Q: The target is an N-acetyltransferase from Ideonella dechloratans: MSESTEPVIVHNAAASRFETKVNGLLCVASYHLHNGVMDMVHTGVPPALEGRGIAGRLVAAALDHARAQGLKVRPSCSYVAVYMRRHPDTLDLQTR

The starting antibody Fv, with heavy and light chains each numbered sequentially: VH: QVQLVQSGAEVKKPGSSVKVSCKASGYGIIESYINWVRQAPGQGLEWIGQIYISQGYTNYNAKFQGRVTITVDKSTTTAYMELSSLRSEDTAVYFCAGGNYSDSTSPLEYWGQGTTVTVSS VL: DIQMTQSPSSLSASVGDRVTITCKASQDIDDYLAWYQQKPGKAPKFLIYYADLLAWGVPDRFSGSGSGTDFTLTISSLQPEDFATYFCQQYDSLPKTFGQGTKLEIK

Predicted complex (target, then binder):
């Protein structure tokens, strides 16, 4: 019997972040939006939720949003920089 | 921008304890680890442990287990490292440090200014 | 614990030289390696992560390479401000561990 479900990613535009809550614990991918650039500045996954791929799903949702909105992405967060390098189909979004 | 500001220098006697503070500020900081790293005079860097601010979850270097306690006041986003049973070899600069990706194994992207702790008889 | 061994422990070079510093891990750490620059009396400065990605604001004369157990930091054209001690650090597993440092002196 499987109890696992994929977390629902929510874009909390008021807080400038993509987020999900798993077992009451908040996971985030935060950004600053300026002149058509989504500057992704922080990715946070609580200790109990590490190793589940949640950070990657948050970043993927943010990059999907940037593409849909015609935004470029600045990967100030090291996780985002590595994610985009490892997912070359996202590199067209990247800016300095 | 994340900034880490540490408490001032300490002079301690062997057998006593020291508690160093690290005030963190910046976007998203509550969902982050604060790490503690020390550097003895003329020597390399040694990781002591870390705490996740919002939850108080800690990991320690086994070399310090039993002598170190890392705590946090999340209302002020201030981490504390307390090292007990001090010896002369604990003389070092103690840094707090963190990263923009808050995995327990992430690199240390930003650093506090350091706190000198001197242990002398 | 993963042991990180740097070589050389110190070196002297002239402005304009190409400088290479190596770092070896006691076990495979994939590409989870960072490099830091530290000047006397200062905190370490974050230079490189994931073995070869430059941190924000780091000049492109700095580069990193390697994976597994063998890594290098290269400065392609040494500048006077590059006088410092350089540390590698693995972040594949806890405890985080650093190399013993390489002191770069400009002569």
């Amino acid at each position: 019997m499987s109890e696992s479900t994929e977390p629902v990613i929510v874009h909390n535009a008021a807080a400038s972040r993509f987020e999900t809550k798993v077992n009451g614990l908040l996971c985030v991918a935060s950004y600053h939006l300026h002149n058509g650039v989504m500057d992704m500045v922080h990715t946070g996954v609580p200790p109990a939720l590490e190793g589940r791929g949640i950070a990657g799903r948050l970043v993927a949702a943010a990059l999907d949003h940037a593409r849909a909105q015609g935004l470029k992405v600045r990967p100030s967060c090291s996780y985002v920089a590595v994610y985009m390098r490892r997912h070359p189909d996202t590199l067209d979004l990247q800016t300095r | 921008q994340v900034q880490l500001v540490q408490s001032g220098a300490e002079v301690k006697k062997p057998g006593s304890s020291v508690k160093v503070s690290c005030k963190a500020s910046g976007y998203g900081i509550i969902e982050s680890y604060i790490n503690w790293v020390r550097q003895a005079p003329g020597q390399g860097l040694e990781w002591i442990g870390q705490i996740y601010i919002s939850q108080g979850y800690t990991n320690y270097n086994a070399k310090f287990q039993g002598r170190v306690t890392i705590t946090v006041d999340k209302s002020t986003t201030t981490a504390y490292m307390e090292l007990s049973s001090l010896r002369s070899e604990d003389t070092a600069v103690y840094f707090c440090a963190g990263g923009n990706y808050s995995d327990s194994t992430s690199p240390l992207e930003y650093w506090g200014q350091g706190t000198t702790v001197t242990v002398s008889s | 614990d993963i042991q990180m061994t740097q070589s050389p422990s110190s070196l002297s070079a002239s402005v304009g030289d190409r400088v290479t510093i190596t770092c070896k891990a006691s076990q495979d750490i994939d590409d989870y390696l960072a490099w830091y620059q530290q000047k006397p009396g200062k905190a370490p400065k974050f230079l490189i992560y994931y073995a070869d990605l430059l941190a924000w604001g780091v000049p492109d004369r700095f580069s990193g390479s390697g994976s597994g157990t063998d890594f290098t930091l290269t400065i392609s054209s040494l500048q006077p401000e590059d006088f410092a001690t350089y540390f590698c650090q693995q972040y594949d597993s806890l405890p985080k561990t650093f190399g013993q440092g390489t002191k770069l002196e400009i002569k």

A: All structures and binding effects here are predicted from computer models, not measured.

Q: Evaluate heavy G28T: better binder, worse binder, or equivalent?

A: Equivalent, as predicted. Gly28 in CDR-H1 makes a backbone hydrogen bond to target His42, which threonine only grazes. Light Tyr50 also leaves target Arg86. Neither contact seems essential, and the starting design remains the current lead.

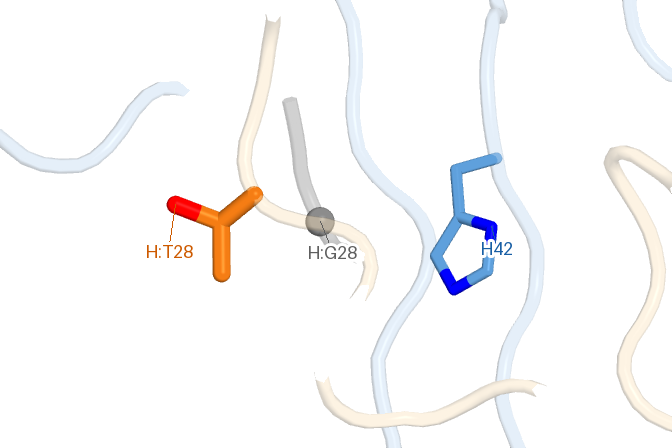
Heavy G28T beside target His42, with old side chains gray, new ones orange and target residues blue. Dashes in these pictures mark polar contacts in a single prediction; some don't hold up in repeat predictions, and the text doesn't count them.

Q: Should heavy Y101F, heavy S102A and light L53F go into the affinity-maturation round?

A: Yes; together they are predicted to boost binding. In CDR-H3, Phe101 keeps tyrosine's packing against target Thr43, Ala55 and Tyr79, and Ala102 keeps the backbone bond to Thr43, so neither hydroxyl seems needed. In CDR-L2, the larger Phe53 adds target Ala81 to leucine's contacts with Val82 and Arg85. No mutation can take sole credit, and all three enter the current lead.

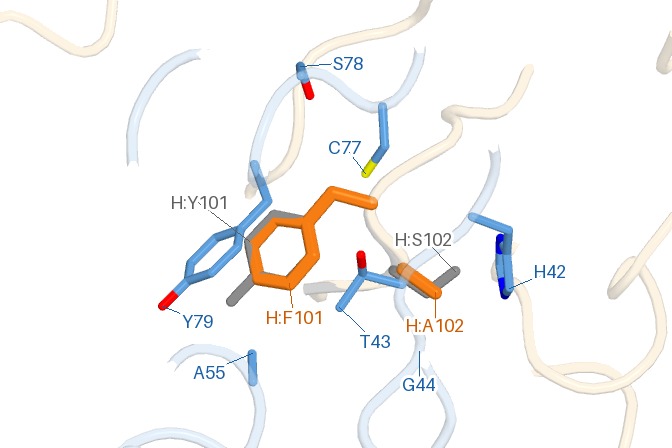
Heavy Y101F and S102A with target Thr43, Ala55 and Tyr79.

Q: Does the heavy N100S variant hold on to the target more tightly?

A: Yes, by prediction. Serine preserves this CDR-H3 position's backbone bonds to target His42 and Thr43 and its contact with Cys77. It also hydrogen-bonds to the backbone and side chain of target Ser78, probably because its short side chain places a hydroxyl well. It joins the current lead.

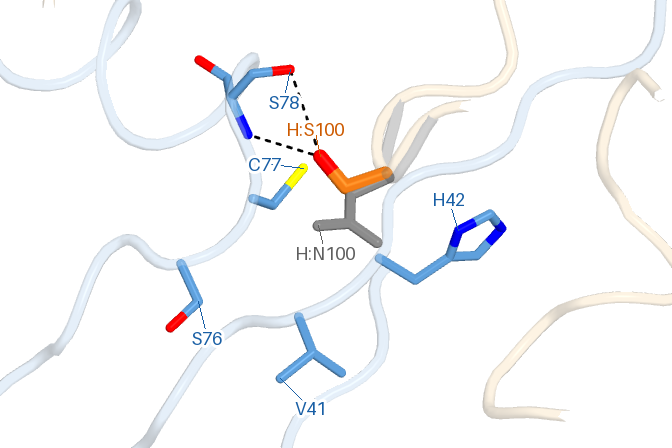
Heavy N100S with target His42, Cys77 and Ser78.

Q: Is heavy Y52V better, worse or equivalent?

A: A worse binder in the model. Tyr52 in CDR-H2 lies across target Val45, Pro46 and Pro47, whereas valine reaches only Pro47. Heavy Glu31 also loses its backbone bond to target His42. Aromatic rings stack well against prolines, and valine is probably too small to substitute.

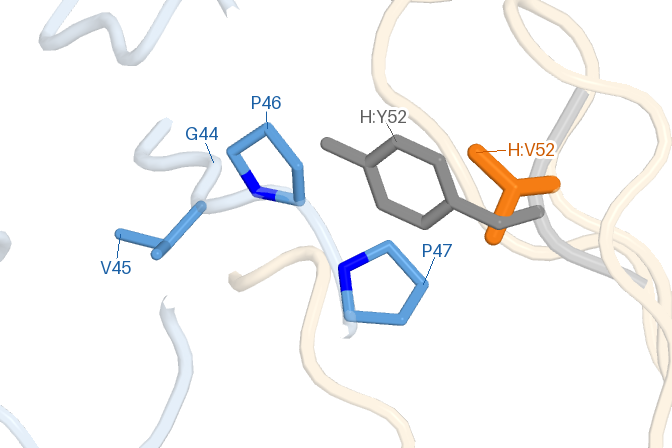
Heavy Y52V with target Val45, Pro46 and Pro47.

Q: Do heavy E31Y, heavy Q55D and light Y91F belong in the maturation round?

A: No; the set is expected to undermine binding. Tyr31 in CDR-H1 keeps glutamate's contacts with target Val28 and His42 and adds Leu26, while heavy Gly28 loses its His42 bond. Heavy position 55 shifts from brushing target Leu25 to brushing Pro47, and light 91 makes no lasting contact either way. These contacts reveal no clear culprit.

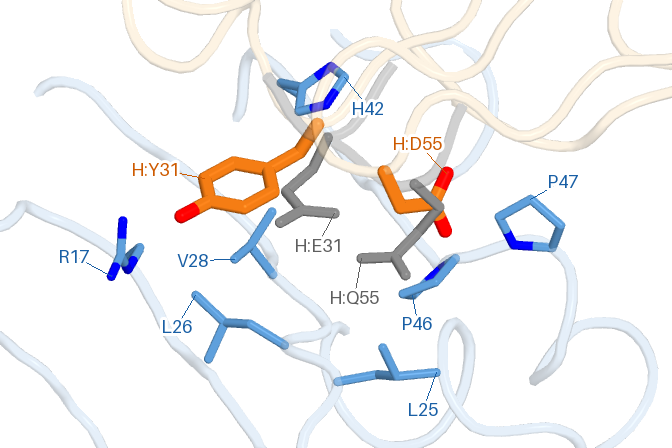
Heavy E31Y and Q55D with target Leu25, Leu26, Val28, His42 and Pro47.

Q: Does the heavy S100R variant grip more tightly?

A: No; its predicted grip loosens greatly. Arginine keeps the backbone bonds and reaches target Val41, touching it and bonding to its backbone, but gives up the bonds to Ser78. A long, charged side chain seems ill-suited to this spot.

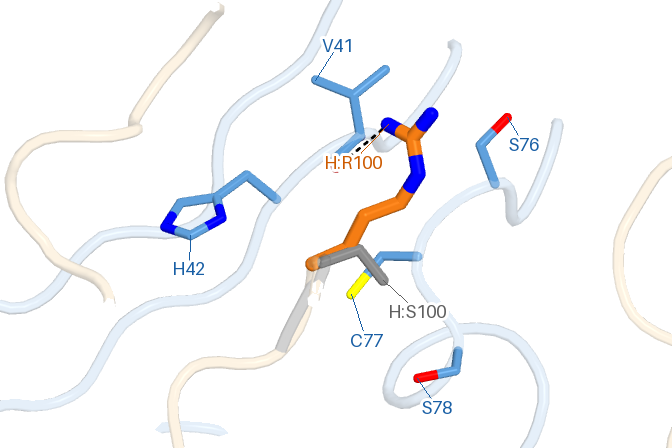
Heavy S100R with target Val41, His42, Cys77 and Ser78.

Q: Evaluate heavy A102T: better, worse or equivalent?

A: A worse binder, computationally. Threonine retains the backbone bond to target Thr43, touches Gly44 and bonds to the backbone of Val45. These gains don't explain the decline; possibly a branched side chain fits awkwardly where the two backbones pair.

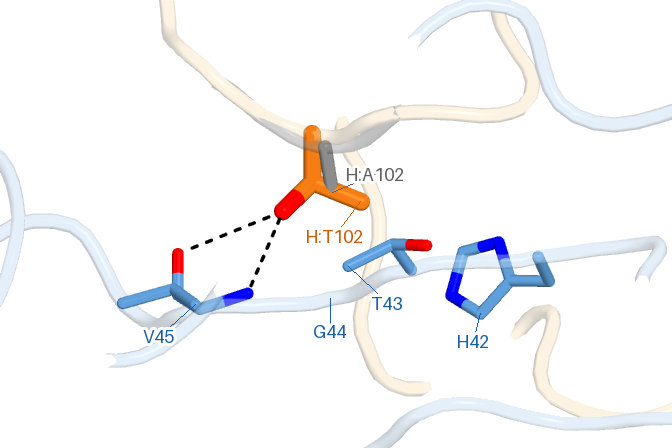
Heavy A102T with target Thr43, Gly44 and Val45.

Q: Should heavy S32M, Y52F and E109D go into the round?

A: No; predicted binding falls sharply. Position 32 only skims target His42 before and after. Phe52 still covers target Pro46 and Pro47 but loses Val45. In CDR-H3, Asp109 loses glutamate's hydrogen bond to target Ser78, plausibly because it is shorter. Their separate costs are unknown.

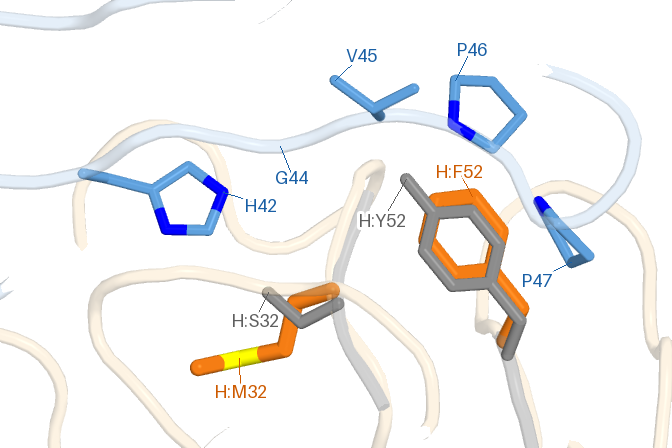
Heavy Y52F and S32M with target His42, Val45, Pro46 and Pro47.

Q: Does the variant with heavy G99R, heavy A102V and light Y49V hold on more tightly?

A: No; its modelled grip is far weaker. In the current lead, Gly99 in CDR-H3 grazes target His42, Ala102 pairs with Thr43, and framework Tyr49 rests against Ser78 and Val82. The variant cannot be placed reliably on the target, so its contacts are unknown. Crowding in CDR-H3 and loss of the tyrosine ring are both possible causes.

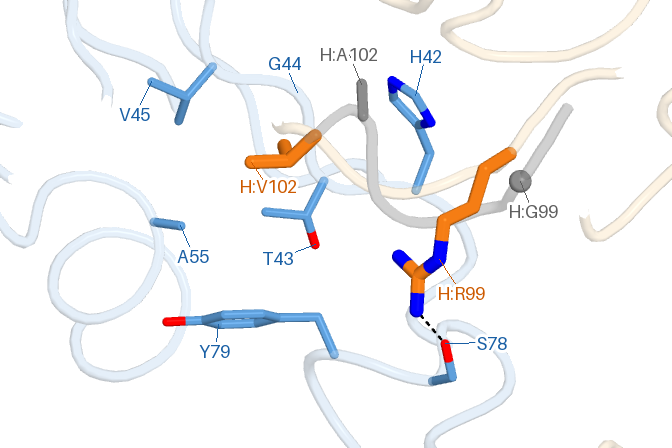
Heavy A102V and G99R with target His42, Thr43, Gly44 and Val45.

Q: Is heavy F101G better, worse or equivalent?

A: Equivalent in the prediction. The ring's packing against target Thr43, Ala55 and Tyr79 disappears, leaving faint contact with Thr43, Cys77 and Ser78. Heavy Asp103 gains contact with target Glu50, and light Tyr50 leaves Arg86. The ring may matter less than its contacts suggest, though the current lead keeps it.

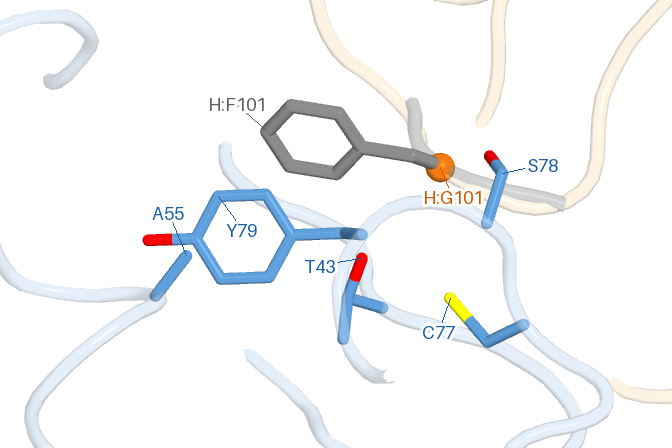
Heavy F101G with target Thr43, Ala55, Cys77, Ser78 and Tyr79.

Q: Should heavy S100F, F101Y and S104T enter the maturation round?

A: No; they are predicted to undermine binding severely. Phe100 touches target Val41 but loses Cys77 and the bonds to Ser78. Tyr101 loses target Ala55, while Thr104 keeps serine's hydrogen bonds to target Glu50 and adds packing there. Given the arginine result, position 100 is the likeliest cause, though it is not isolated here.

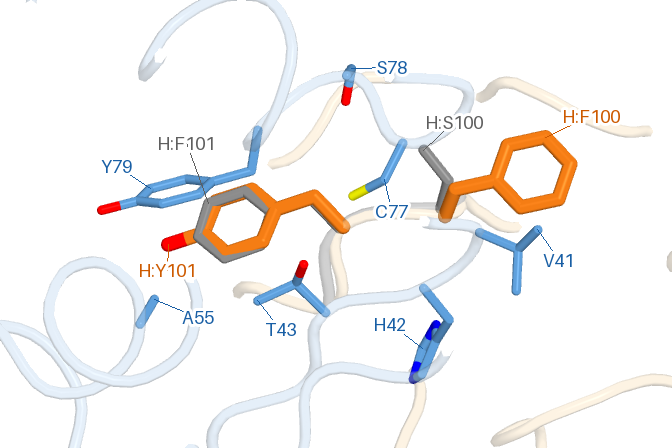
Heavy S100F and F101Y with target Val41, Thr43, Ala55, Cys77 and Ser78.

Q: Do heavy S100N, light Y32K and light Y49A tighten the hold?

A: No; the expected hold is much looser. Restoring Asn100 forfeits the bonds to target Ser78. In CDR-L1, Lys32 replaces a tyrosine with no stable contact and puts positive charge near target Arg86, which may repel it. Ala49 loses target Val82 and hardly reaches Ser78. Light Tyr50 and Phe53 shift onto Ser78, the former leaving Arg86 and the latter Val82 and Arg85.

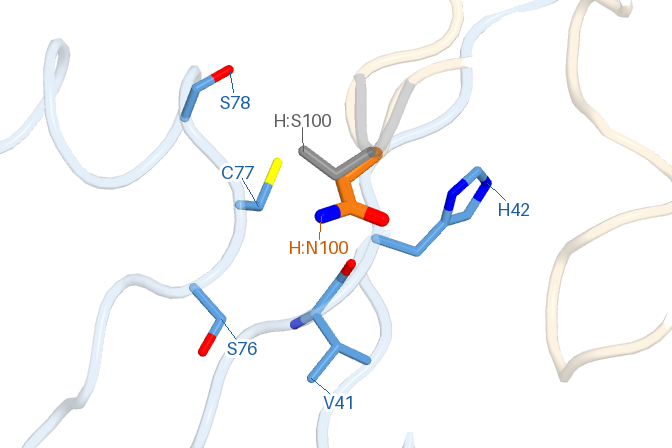
Heavy S100N with target His42, Cys77 and Ser78.

Q: Evaluate heavy Y33K: better, worse or equivalent?

A: A far worse binder, by prediction. Tyr33 in CDR-H1 hydrogen-bonds to target Glu50. Lysine could in principle pair with that acid, yet makes no lasting target contact, and heavy Glu31 loses its bond to target His42. The rigid ring probably positions a donor in a way flexible lysine cannot.

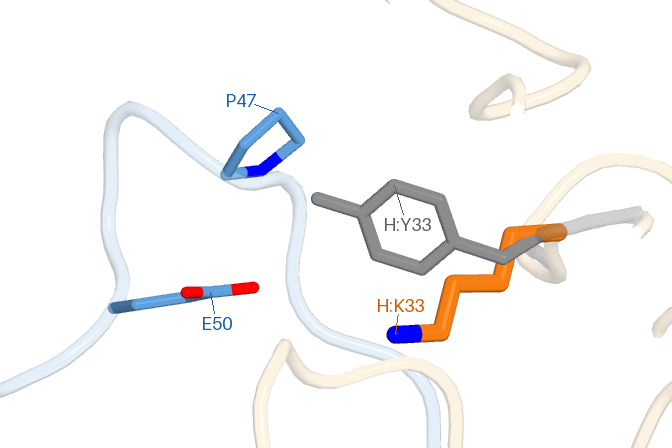
Heavy Y33K with target Pro47 and Glu50.

Q: Should heavy Y27F, heavy Y57P and light F53G go into the round?

A: No; computed binding drops steeply. Phe27 in CDR-H1 loses the hydrogen bond to target His32, but still touches it and Val41 and adds Ser30. Pro57 still meets target Pro47, though it could distort CDR-H2. Gly53 gives up nearly all packing against target Ala81, Val82 and Arg85. Heavy Ser100 loses its bond to the target Ser78 side chain, and light Tyr50 leaves Arg86. New contacts from heavy Ala102 to target Val45 and heavy Asp103 to Glu50 apparently cannot compensate.

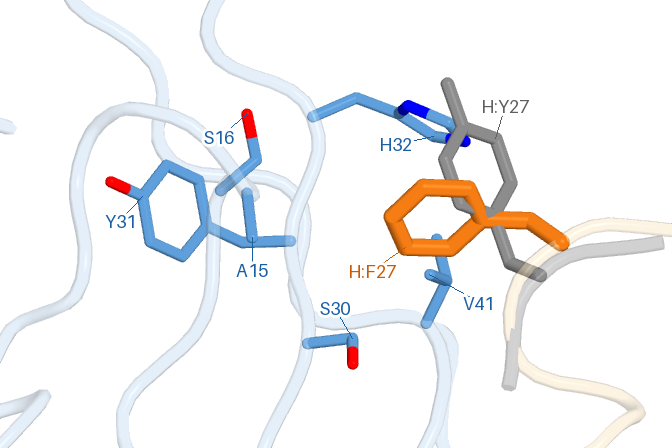
Heavy Y27F with target Ser30, His32 and Val41.

Q: Does the variant with heavy E31Y, light Y32E and light D92Y hold on more tightly?

A: Yes, according to the model. Tyr31 again adds hydrophobic contact with target Leu26 while keeping Val28 and His42, and heavy Gly28 again loses its His42 bond. Neither light position has a stable target contact before or after, although Glu32 may suit the positive charge of nearby target Arg86. E31Y also appeared in a weaker variant, so its companions seem to matter. All three join the current lead.

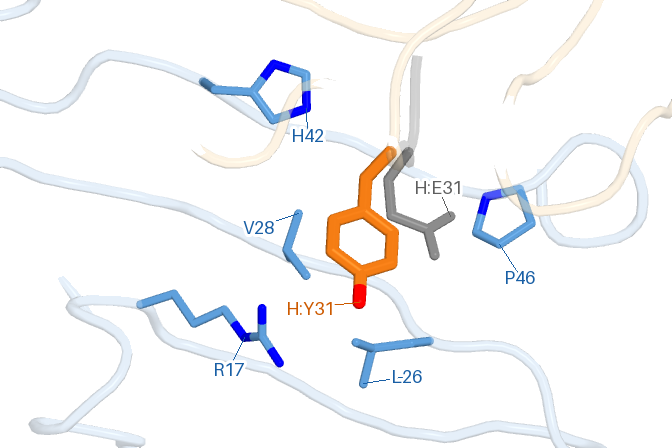
Heavy E31Y with target Leu26, Val28 and His42.

Q: In this background, is heavy S100R better, worse or equivalent?

A: A far worse binder in the prediction. Arginine keeps its contacts with target His42, Thr43 and Cys77 but again loses the bonds to Ser78. Heavy Tyr27 gains contact with target Ser30 and a bond to the backbone of Ala15, evidently without making up the loss.

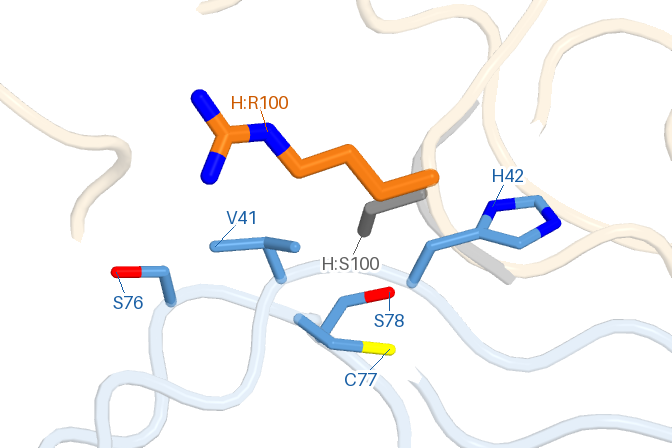
Heavy S100R with target His42, Cys77 and Ser78.

Q: Which design is best overall?

A: The one carrying heavy E31Y, N100S, Y101F and S102A with light Y32E, L53F and D92Y. It is predicted to bind far better than the start, with a confidently modelled interface.

Its sequence: VH: QVQLVQSGAEVKKPGSSVKVSCKASGYGIIYSYINWVRQAPGQGLEWIGQIYISQGYTNYNAKFQGRVTITVDKSTTTAYMELSSLRSEDTAVYFCAGGSFADSTSPLEYWGQGTTVTVSS VL: DIQMTQSPSSLSASVGDRVTITCKASQDIDDELAWYQQKPGKAPKFLIYYADFLAWGVPDRFSGSGSGTDFTLTISSLQPEDFATYFCQQYYSLPKTFGQGTKLEIK

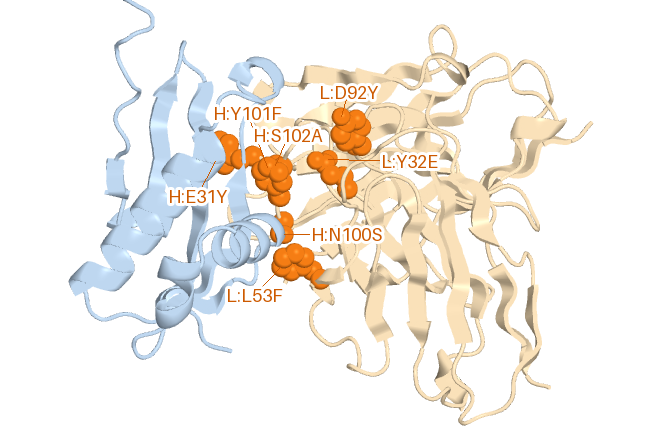
The final complex, with the target pale blue, the binder pale orange and side chains that differ from the start as orange spheres.

Q: What does this target want from a binder?

A: The predictions favor a CDR-H3 whose backbone bonds to target His42, Thr43 and Val45. Serine suits heavy 100, where it bonds to target Ser78 alongside heavy Glu109, and alanine suits heavy 102. The ring at heavy 101 appears dispensable.

They also favor tyrosines at heavy 52, against target Pro46 and Pro47, and at heavy 33, which joins heavy Ser104 in bonding to target Glu50. With less direct evidence, aromatics suit light 49 and 53 on the target helix around Val82, while light Asp52 and Asp31 form salt bridges with target Arg85 and Arg86.

They disfavor bulk at heavy 100, threonine at heavy 102, valine at heavy 52 and lysine at heavy 33. Shrinking those light-chain aromatics or placing positive charge near target Arg86 also looks risky, though both appear only in combination with other mutations.